# Fitting a minibinder to a DUF3024 protein

The surface covered by this 85-residue minibinder was a patchwork of short strands and loops, with charged side chains scattered among aromatic ones. It belonged to the target, a DUF3024 domain-containing protein from Actinomycetes.

Target sequence: MKLANHEDIVQAIHDCREVVVEWRSQDDGGTIQRRRCAPMDYALSRRFHDQAPRYHFFDFESDSGWNHPLSLLSSQIERVEVLESTFDPAMFVTWDTRRSPWVLPRSTWGDHN

Starting binder: QEYLEALEQLDEDDKEIFEEFVEKVSEEFLSMSVSDEELAALTKKAFSQYLLAHPAGIDGDDSKTSKLYEKVLNEIIKYFIKKRQ

Here is the predicted structure of the unmutated complex.
């Protein structure tokens, strides 16, 4: 199930715009978590077998001692807000993305998209 | 204290992801001439990129899953430090 502003997120990937992702965390007692991220894709996740596409993000603000990607169902997301700030894909994309299973287009990312 | 025991705390999908990651990076990381601290940072960054590329992100519940992944990553880092010496 796509978010209402799905096309804005698709455009944000193309334009390399950061987003704020808000979701309700079950582990944290149902509190709203808010993270600044790079939007990456809307696709199936390797970790889940429910055939439900997820929104994938690189989370710049992970709480652990390392940054980790997020993979969220639309039902887990309260909102995604597209920001004016941008990210550089080369900061975390170091492989030939033409061989990646990514679904959404990102031709503006150069050879790493 | 091998990282293999830490892998057994993971479900099968996560275990497979970590095993593939270790196989992918071992030759390069074991031959690197960097400090132990730098190797630790590179391993964590490389794993984050590996999850991003597949994609295999965490489902947003990061206090529990992320801490378990970091624990396993730390055991892998200890393995690399020990083996390259």
């Amino acid at each position: 199930m796509k978010l209402a502003n799905h096309e804005d997120i698709v455009q944000a990937i193309h334009d390399c715009r950061e987003v704020v992702v808000e979701w309700r965390s079950q582990d944290d007692g149902g509190t709203i978590q808010r993270r600044r991220c790079a939007p990456m894709d809307y696709a199936l996740s390797r970790r889940f077998h429910d055939q439900a596409p997820r929104y994938h993000f690189f989370d710049f603000e992970s709480d652990s001692g390392w940054n980790h990607p997020l993979s969220l169902l639309s039902s887990q997301i309260e909102r995604v807000e597209v920001l004016e700030s941008t990210f550089d894909p080369a900061m975390f994309v170091t492989w030939d993305t033409r061989r990646s299973p990514w679904v959404l287009p990102r031709s503006t990312w150069g050879d790493h998209n | 204290q091998e990282y293999l025991e830490a892998l057994e705390q993971l479900d099968e999908d996560d275990k497979e992801i970590f095993e593939e990651f270790v196989e992918k990076v071992s030759e390069e990381f074991l031959s690197m001439s960097v400090s132990d601290e730098e190797l630790a940072a590179l391993t964590k960054k490389a794993f984050s990129q590996y999850l991003l590329a597949h994609p295999a992100g965490i489902d947003g519940d990061d206090s529990k899953t992320s801490k378990l992944y970091e624990k396993v990553l730390n055991e892998i880092i200890k393995y690399f430090i020990k083996k390259r010496q």

The binder's second helix faced the target's R46, R47 and H49. Its third helix stretched between the target's W66 and a hydrophobic patch around M40, F58 and W95. A binder loop followed the target's P69 to S71 backbone, and the fourth helix returned to W66.

All structures and binding effects here were computed, not observed. Each variant was compared with the template, the best design up to that point. Replacements came in threes, so individual explanations are inferences.

## Variant 1

With D to N at position 13, A to K at 53 and I to F at 58, we'd expect stronger binding than the starting template's. The binder's new F58 kept isoleucine's backbone hydrogen bonds to the target's P69 and S71, and its broad ring reached beyond H68 to R47 and W66, plausibly filling the space better. Binder N13 added a hydrogen bond to the target's R47 backbone, and binder K53 a backbone bond to target W102. All three replacements entered the template.

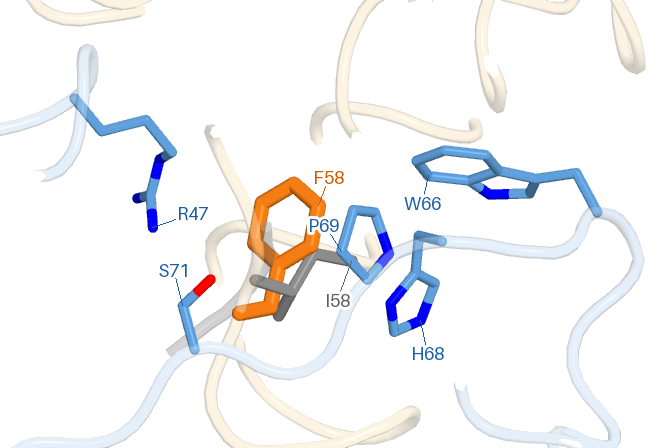
I to F at position 58 beside target R47, W66 and H68, with the old side chain gray, the new one orange and target residues blue. Dashes in these pictures mark polar contacts in a single prediction; the text goes by what most predictions agree on, which may be fewer bonds.

## Variant 2

D to A at position 14, L to F at 52 and D to L at 59 on the binder: predicted binding was far down against the template. No reliable bound arrangement emerged, leaving only the old contacts as clues. Alanine could not preserve binder D14's salt bridge to target R47, nor leucine the side-chain hydrogen bond from position 59 to target Q76. Phenylalanine may also have crowded the target's M40 patch.

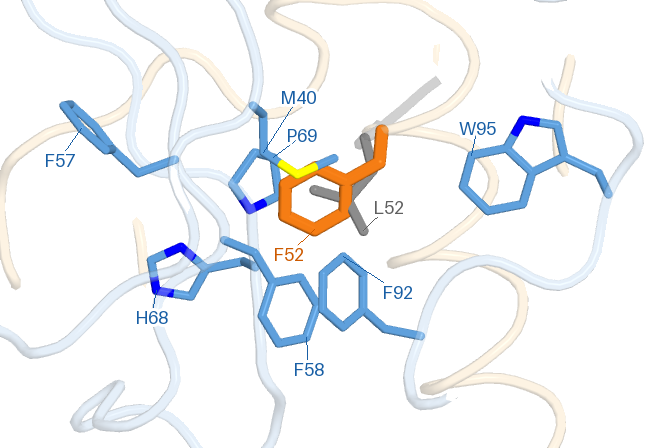
L to F at position 52 among target M40, F58, P69 and W95.

## Variant 3

This variant tried D to R at position 14, F to I at 47 and D to Q at 59; modelled binding dropped steeply. The complex could not be placed with confidence. Arginine put a positive charge where the binder had paired with target R47, inviting repulsion. The binder also gave up an aromatic neighbor for target W66 and the acid at 59.

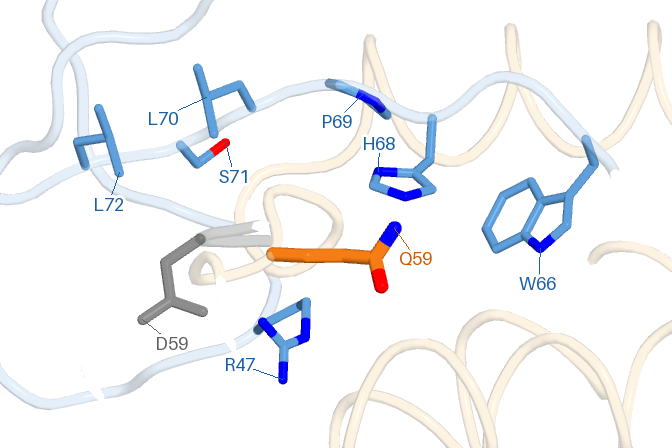
D to Q at position 59, laid onto the template's pose near target L70, S71 and L72.

## Variant 4

For I to L at position 17, A to V at 56 and E to M at 70, the model expected binding to fall. Each new side chain kept its partner on the target: R46, R47 and W66, respectively. Valine also touched target R46, but the binder's D14 lost its salt bridge and its N13 lost target H49. Altered bulk beside the two arginines may have disturbed this polar network.

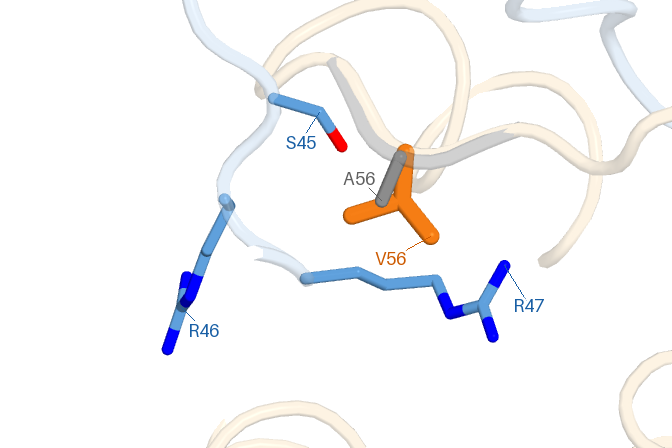
A to V at position 56 next to target S45, R46 and R47.

## Variant 5

With E to Y at position 20, L to A at 51 and K to R at 64 installed, the design was predicted to be a far inferior binder. Its placement was uncertain. In the template, binder E20 had formed a salt bridge with target R46, and binder L51 had rested against target W66 and P69. Losing these seemed a likelier cause than the conservative replacement at 64, which had only grazed the target.

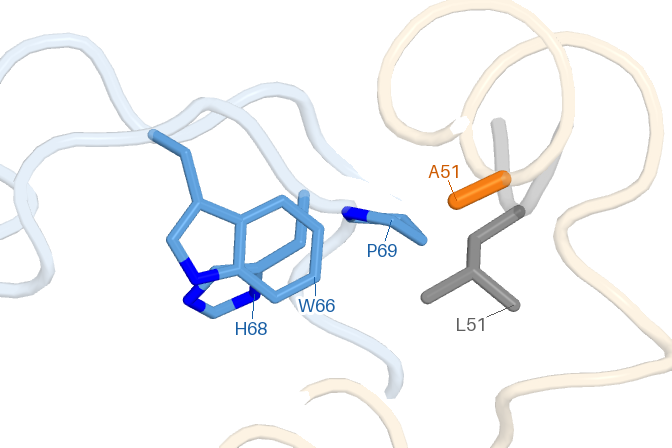
L to A at position 51 beside target W66, H68 and P69.

## Variant 6

After G to E at position 57, F to R at 58 and K to V at 64, computed affinity decreased sharply. The binder settled differently. Its position 57 lost the backbone bond to target S71, while arginine at 58 surrendered both the ring's packing and the backbone bonds to target P69 and S71. Valine's contact with target D27 evidently did not compensate. This stretch may have needed glycine's compactness followed by a hydrophobic side chain.

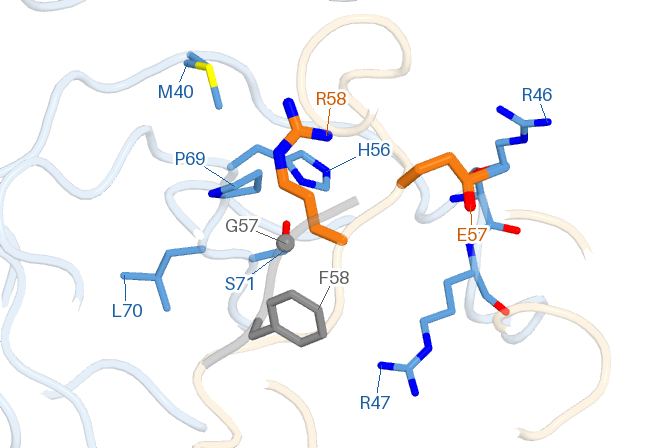
G to E at position 57 and F to R at 58 near target R47, P69 and S71, with the old binder laid onto the new pose.

## Variant 7

For P to N at position 55, D to E at 59 and S to F at 66, we'd expect binding to exceed the template's. Asparagine retained proline's contacts and added hydrogen bonds to the target's D41, S45 and W102, helped by polar groups that proline lacks. The longer acid at 59 lay against target Q76 and no longer sat near the negative target D27. Phenylalanine nestled against target S64, W66 and H68, where serine had made little contact. This became the template.

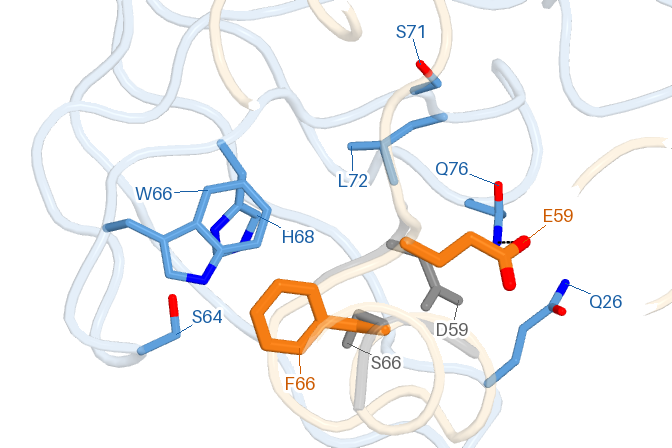
D to E at position 59 and S to F at 66, with target S64, W66, H68 and Q76.

## Variant 8

E to V at position 20, K to G at 53 and E to N at 59 on the binder: predicted binding was down. Valine abandoned the salt bridge to target R46, and glycine merely brushed target W95. Asparagine kept the backbone bond to target W23 but lost Q76, perhaps because it was shorter and uncharged.

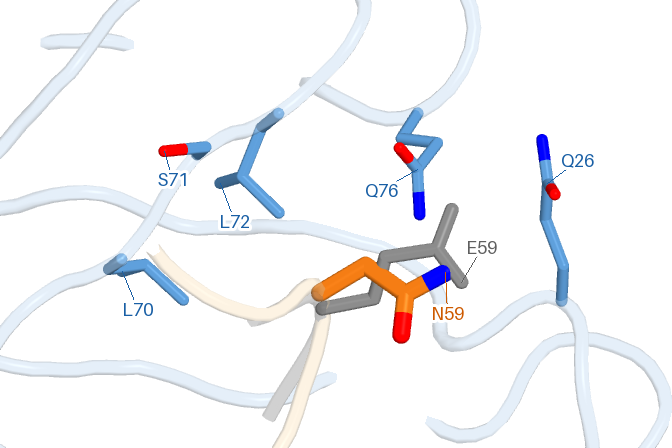
E to N at position 59 near target S71, L72 and Q76.

## Variant 9

Next came S to G at position 48, D to E at 61 and E to D at 70; modelled binding rose. Glutamate at 61 kept the salt bridge to target R35 and made new hydrogen bonds to target S62 and S64. Its reach apparently suited that loop despite the target's nearby acids. The shorter acid at 70 hydrogen-bonded to target W66. Glycine gave up serine's contacts with target W66 and N67, yet the set was carried forward.

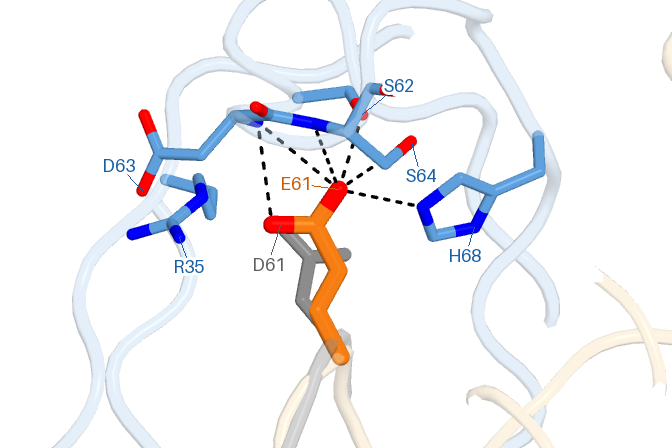
D to E at position 61 among target R35, S62, D63 and S64.

## Variant 10

For K to R at position 53, G to N at 57 and D to R at 62, the model expected binding to fall a long way. Arginine at 62 gained a salt bridge to target D28, but arginine at 53 approached the likewise positive target R99. Asparagine pressed against target P69 to S71 and lost glycine's backbone bond to S71. As in variant 6, a side chain at 57 may have obstructed the loop's fit.

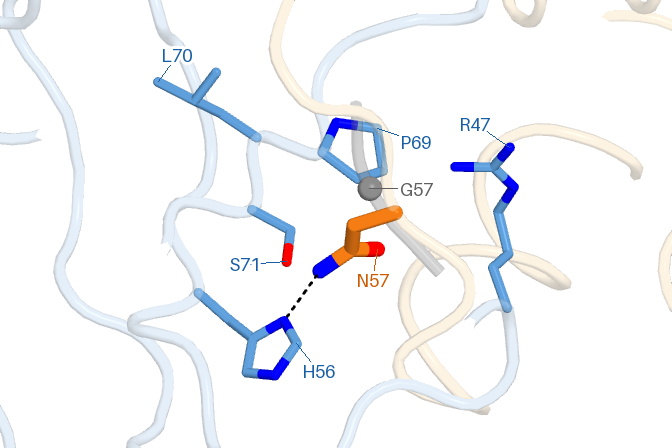
G to N at position 57 beside target H56, P69, L70 and S71.

## Variant 11

With V to N at position 25, L to A at 52 and H to N at 54 installed, the design was predicted to be a roughly equivalent binder. Position 25 stayed off the interface. Alanine still touched the target's M40 and F58 but lost P69, F92 and W95, while asparagine at 54 gained a hydrogen bond to target R46. These effects may have cancelled, or both been minor. The template stayed.

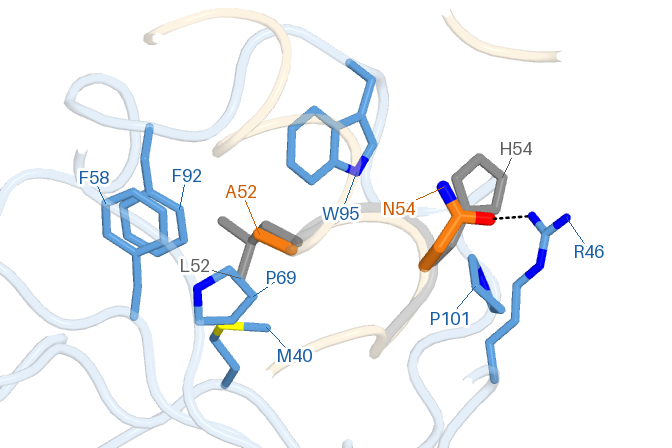
L to A at position 52 and H to N at 54, with target M40, R46, F58 and W95.

## Variant 12

Following I to V at position 17, H to Q at 54 and E to V at 61, computed affinity decreased. Positions 17 and 54 both lay against target R46. Valine at 61 turned toward target W23 and Q33, forfeiting the R35 salt bridge and the hydrogen bonds to the target's S62 to S64 loop. Its new contacts were probably a poor exchange.

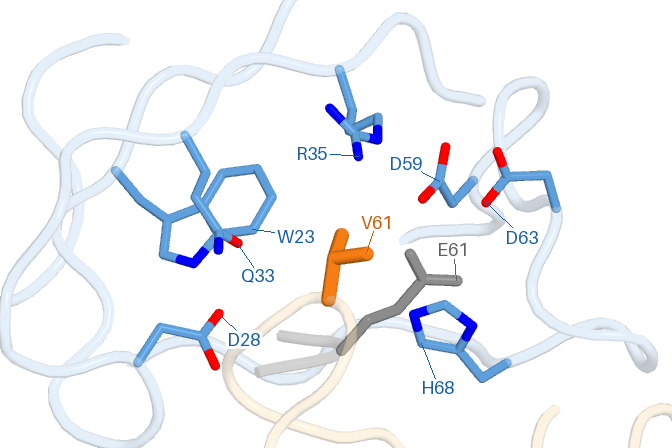
E to V at position 61 near target W23, Q33, R35 and D63.

## Variant 13

With G to F at position 60, D to Y at 62 and S to M at 63, we'd expect weaker binding than the template's. Phenylalanine spread over target W23, S25 and Q33, tyrosine swapped a hydrogen bond to target S25 for one to D63, and methionine stayed beside target D27. Meanwhile, the binder's F58 lost target W66 and its E59 lost target F48, suggesting that the added bulk strained the loop.

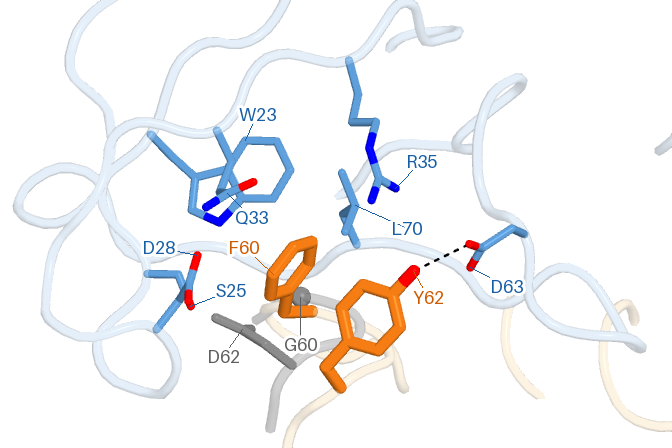
G to F at position 60 and D to Y at 62, with target W23, S25, Q33 and D63.

## Variant 14

S to K at position 33, L to A at 52 and K to E at 53 on the binder: predicted binding was about flat. Position 33 made no lasting target contact, and alanine again covered less of the hydrophobic patch. Glutamate still leaned on target W95, though the backbone bond to target S100 went. Neither leucine at 52 nor a positive charge at 53 therefore looked essential. The template was kept.

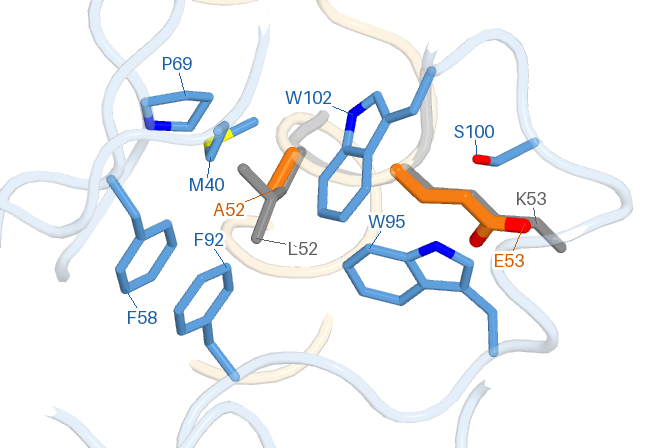
L to A at position 52 and K to E at 53, with target M40, F58, W95 and S100.

## Variant 15

This variant tried D to E at position 14, E to V at 61 and D to S at 62; modelled binding dropped heavily. The binder moved on the target. Despite retaining its charge, position 14 lost target R47, and positions 61 and 62 left their polar partners. The movement could have been either cause or consequence of those losses.

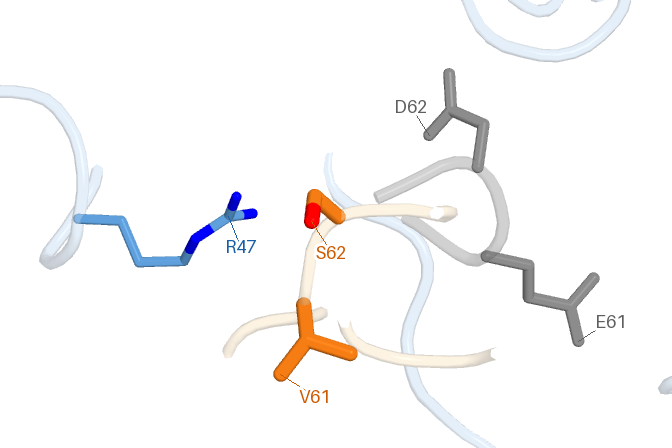
E to V at position 61 and D to S at 62 near target R47, with the old binder laid onto the new pose.

## Variant 16

For N to P at position 55, F to I at 58 and E to S at 61, the model expected binding to fall substantially. Proline erased the hydrogen bonds to target D41, S45 and W102, and isoleucine fell short of target W66. Serine bonded to target D63 but could not replace the R35 salt bridge. The loop kept its backbone pairing, which suggested that its side chains mattered too.

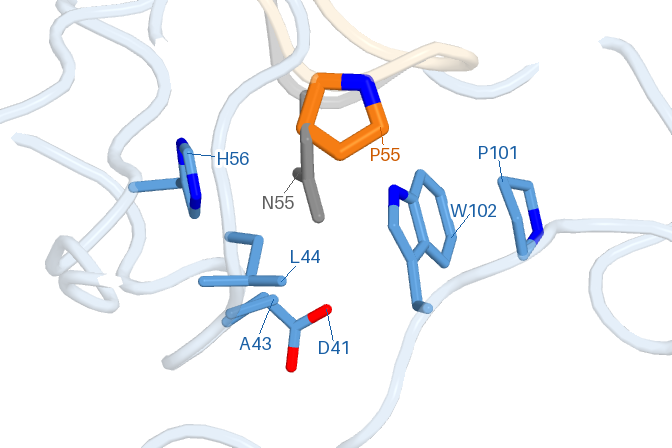
N to P at position 55 near target D41, H56 and W102.

## What this target wants

Variant 9, which also carried the replacements from variants 1 and 7, was the best design overall. It had a confidently modelled interface and far stronger predicted binding than the start.

Final binder: QEYLEALEQLDENDKEIFEEFVEKVSEEFLSMSVSDEELAALTKKAFGQYLLKHNAGFEGEDSKTFKLYDKVLNEIIKYFIKKRQ

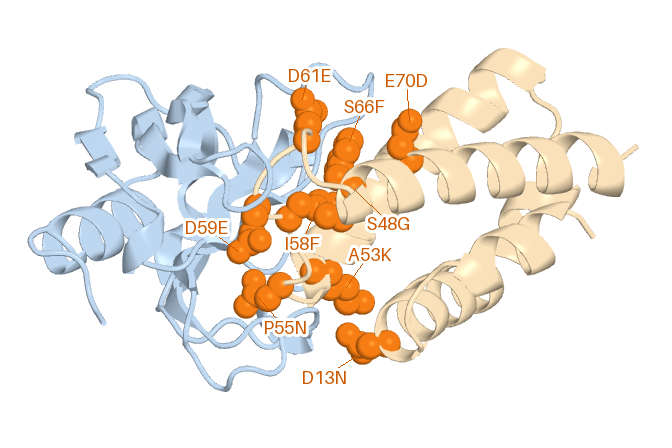
The final complex, with the target pale blue, the binder pale orange and side chains that differ from the start as orange spheres.

The predictions favored a closely fitted binder loop: a hydrogen-bonding asparagine at 55, glycine at 57, an aromatic ring at 58, and glutamates at 59 and 61, facing the target's R54 and Q76 and its R35, respectively. They also favored binder acids D14 and E20 opposite target R47 and R46, with binder N13 beside target H49. Around target W66, the preferred binder offered hydrophobic F47, L51 and F66, plus a hydrogen bond from D70.

Binder position 52 tolerated alanine and 53 tolerated glutamate. The predictions argued against side chains at 57, extra bulk at 60 to 63, and removing the acids that faced the target's arginines. No replacement was tested alone, so these preferences were best supported where they recurred across variants.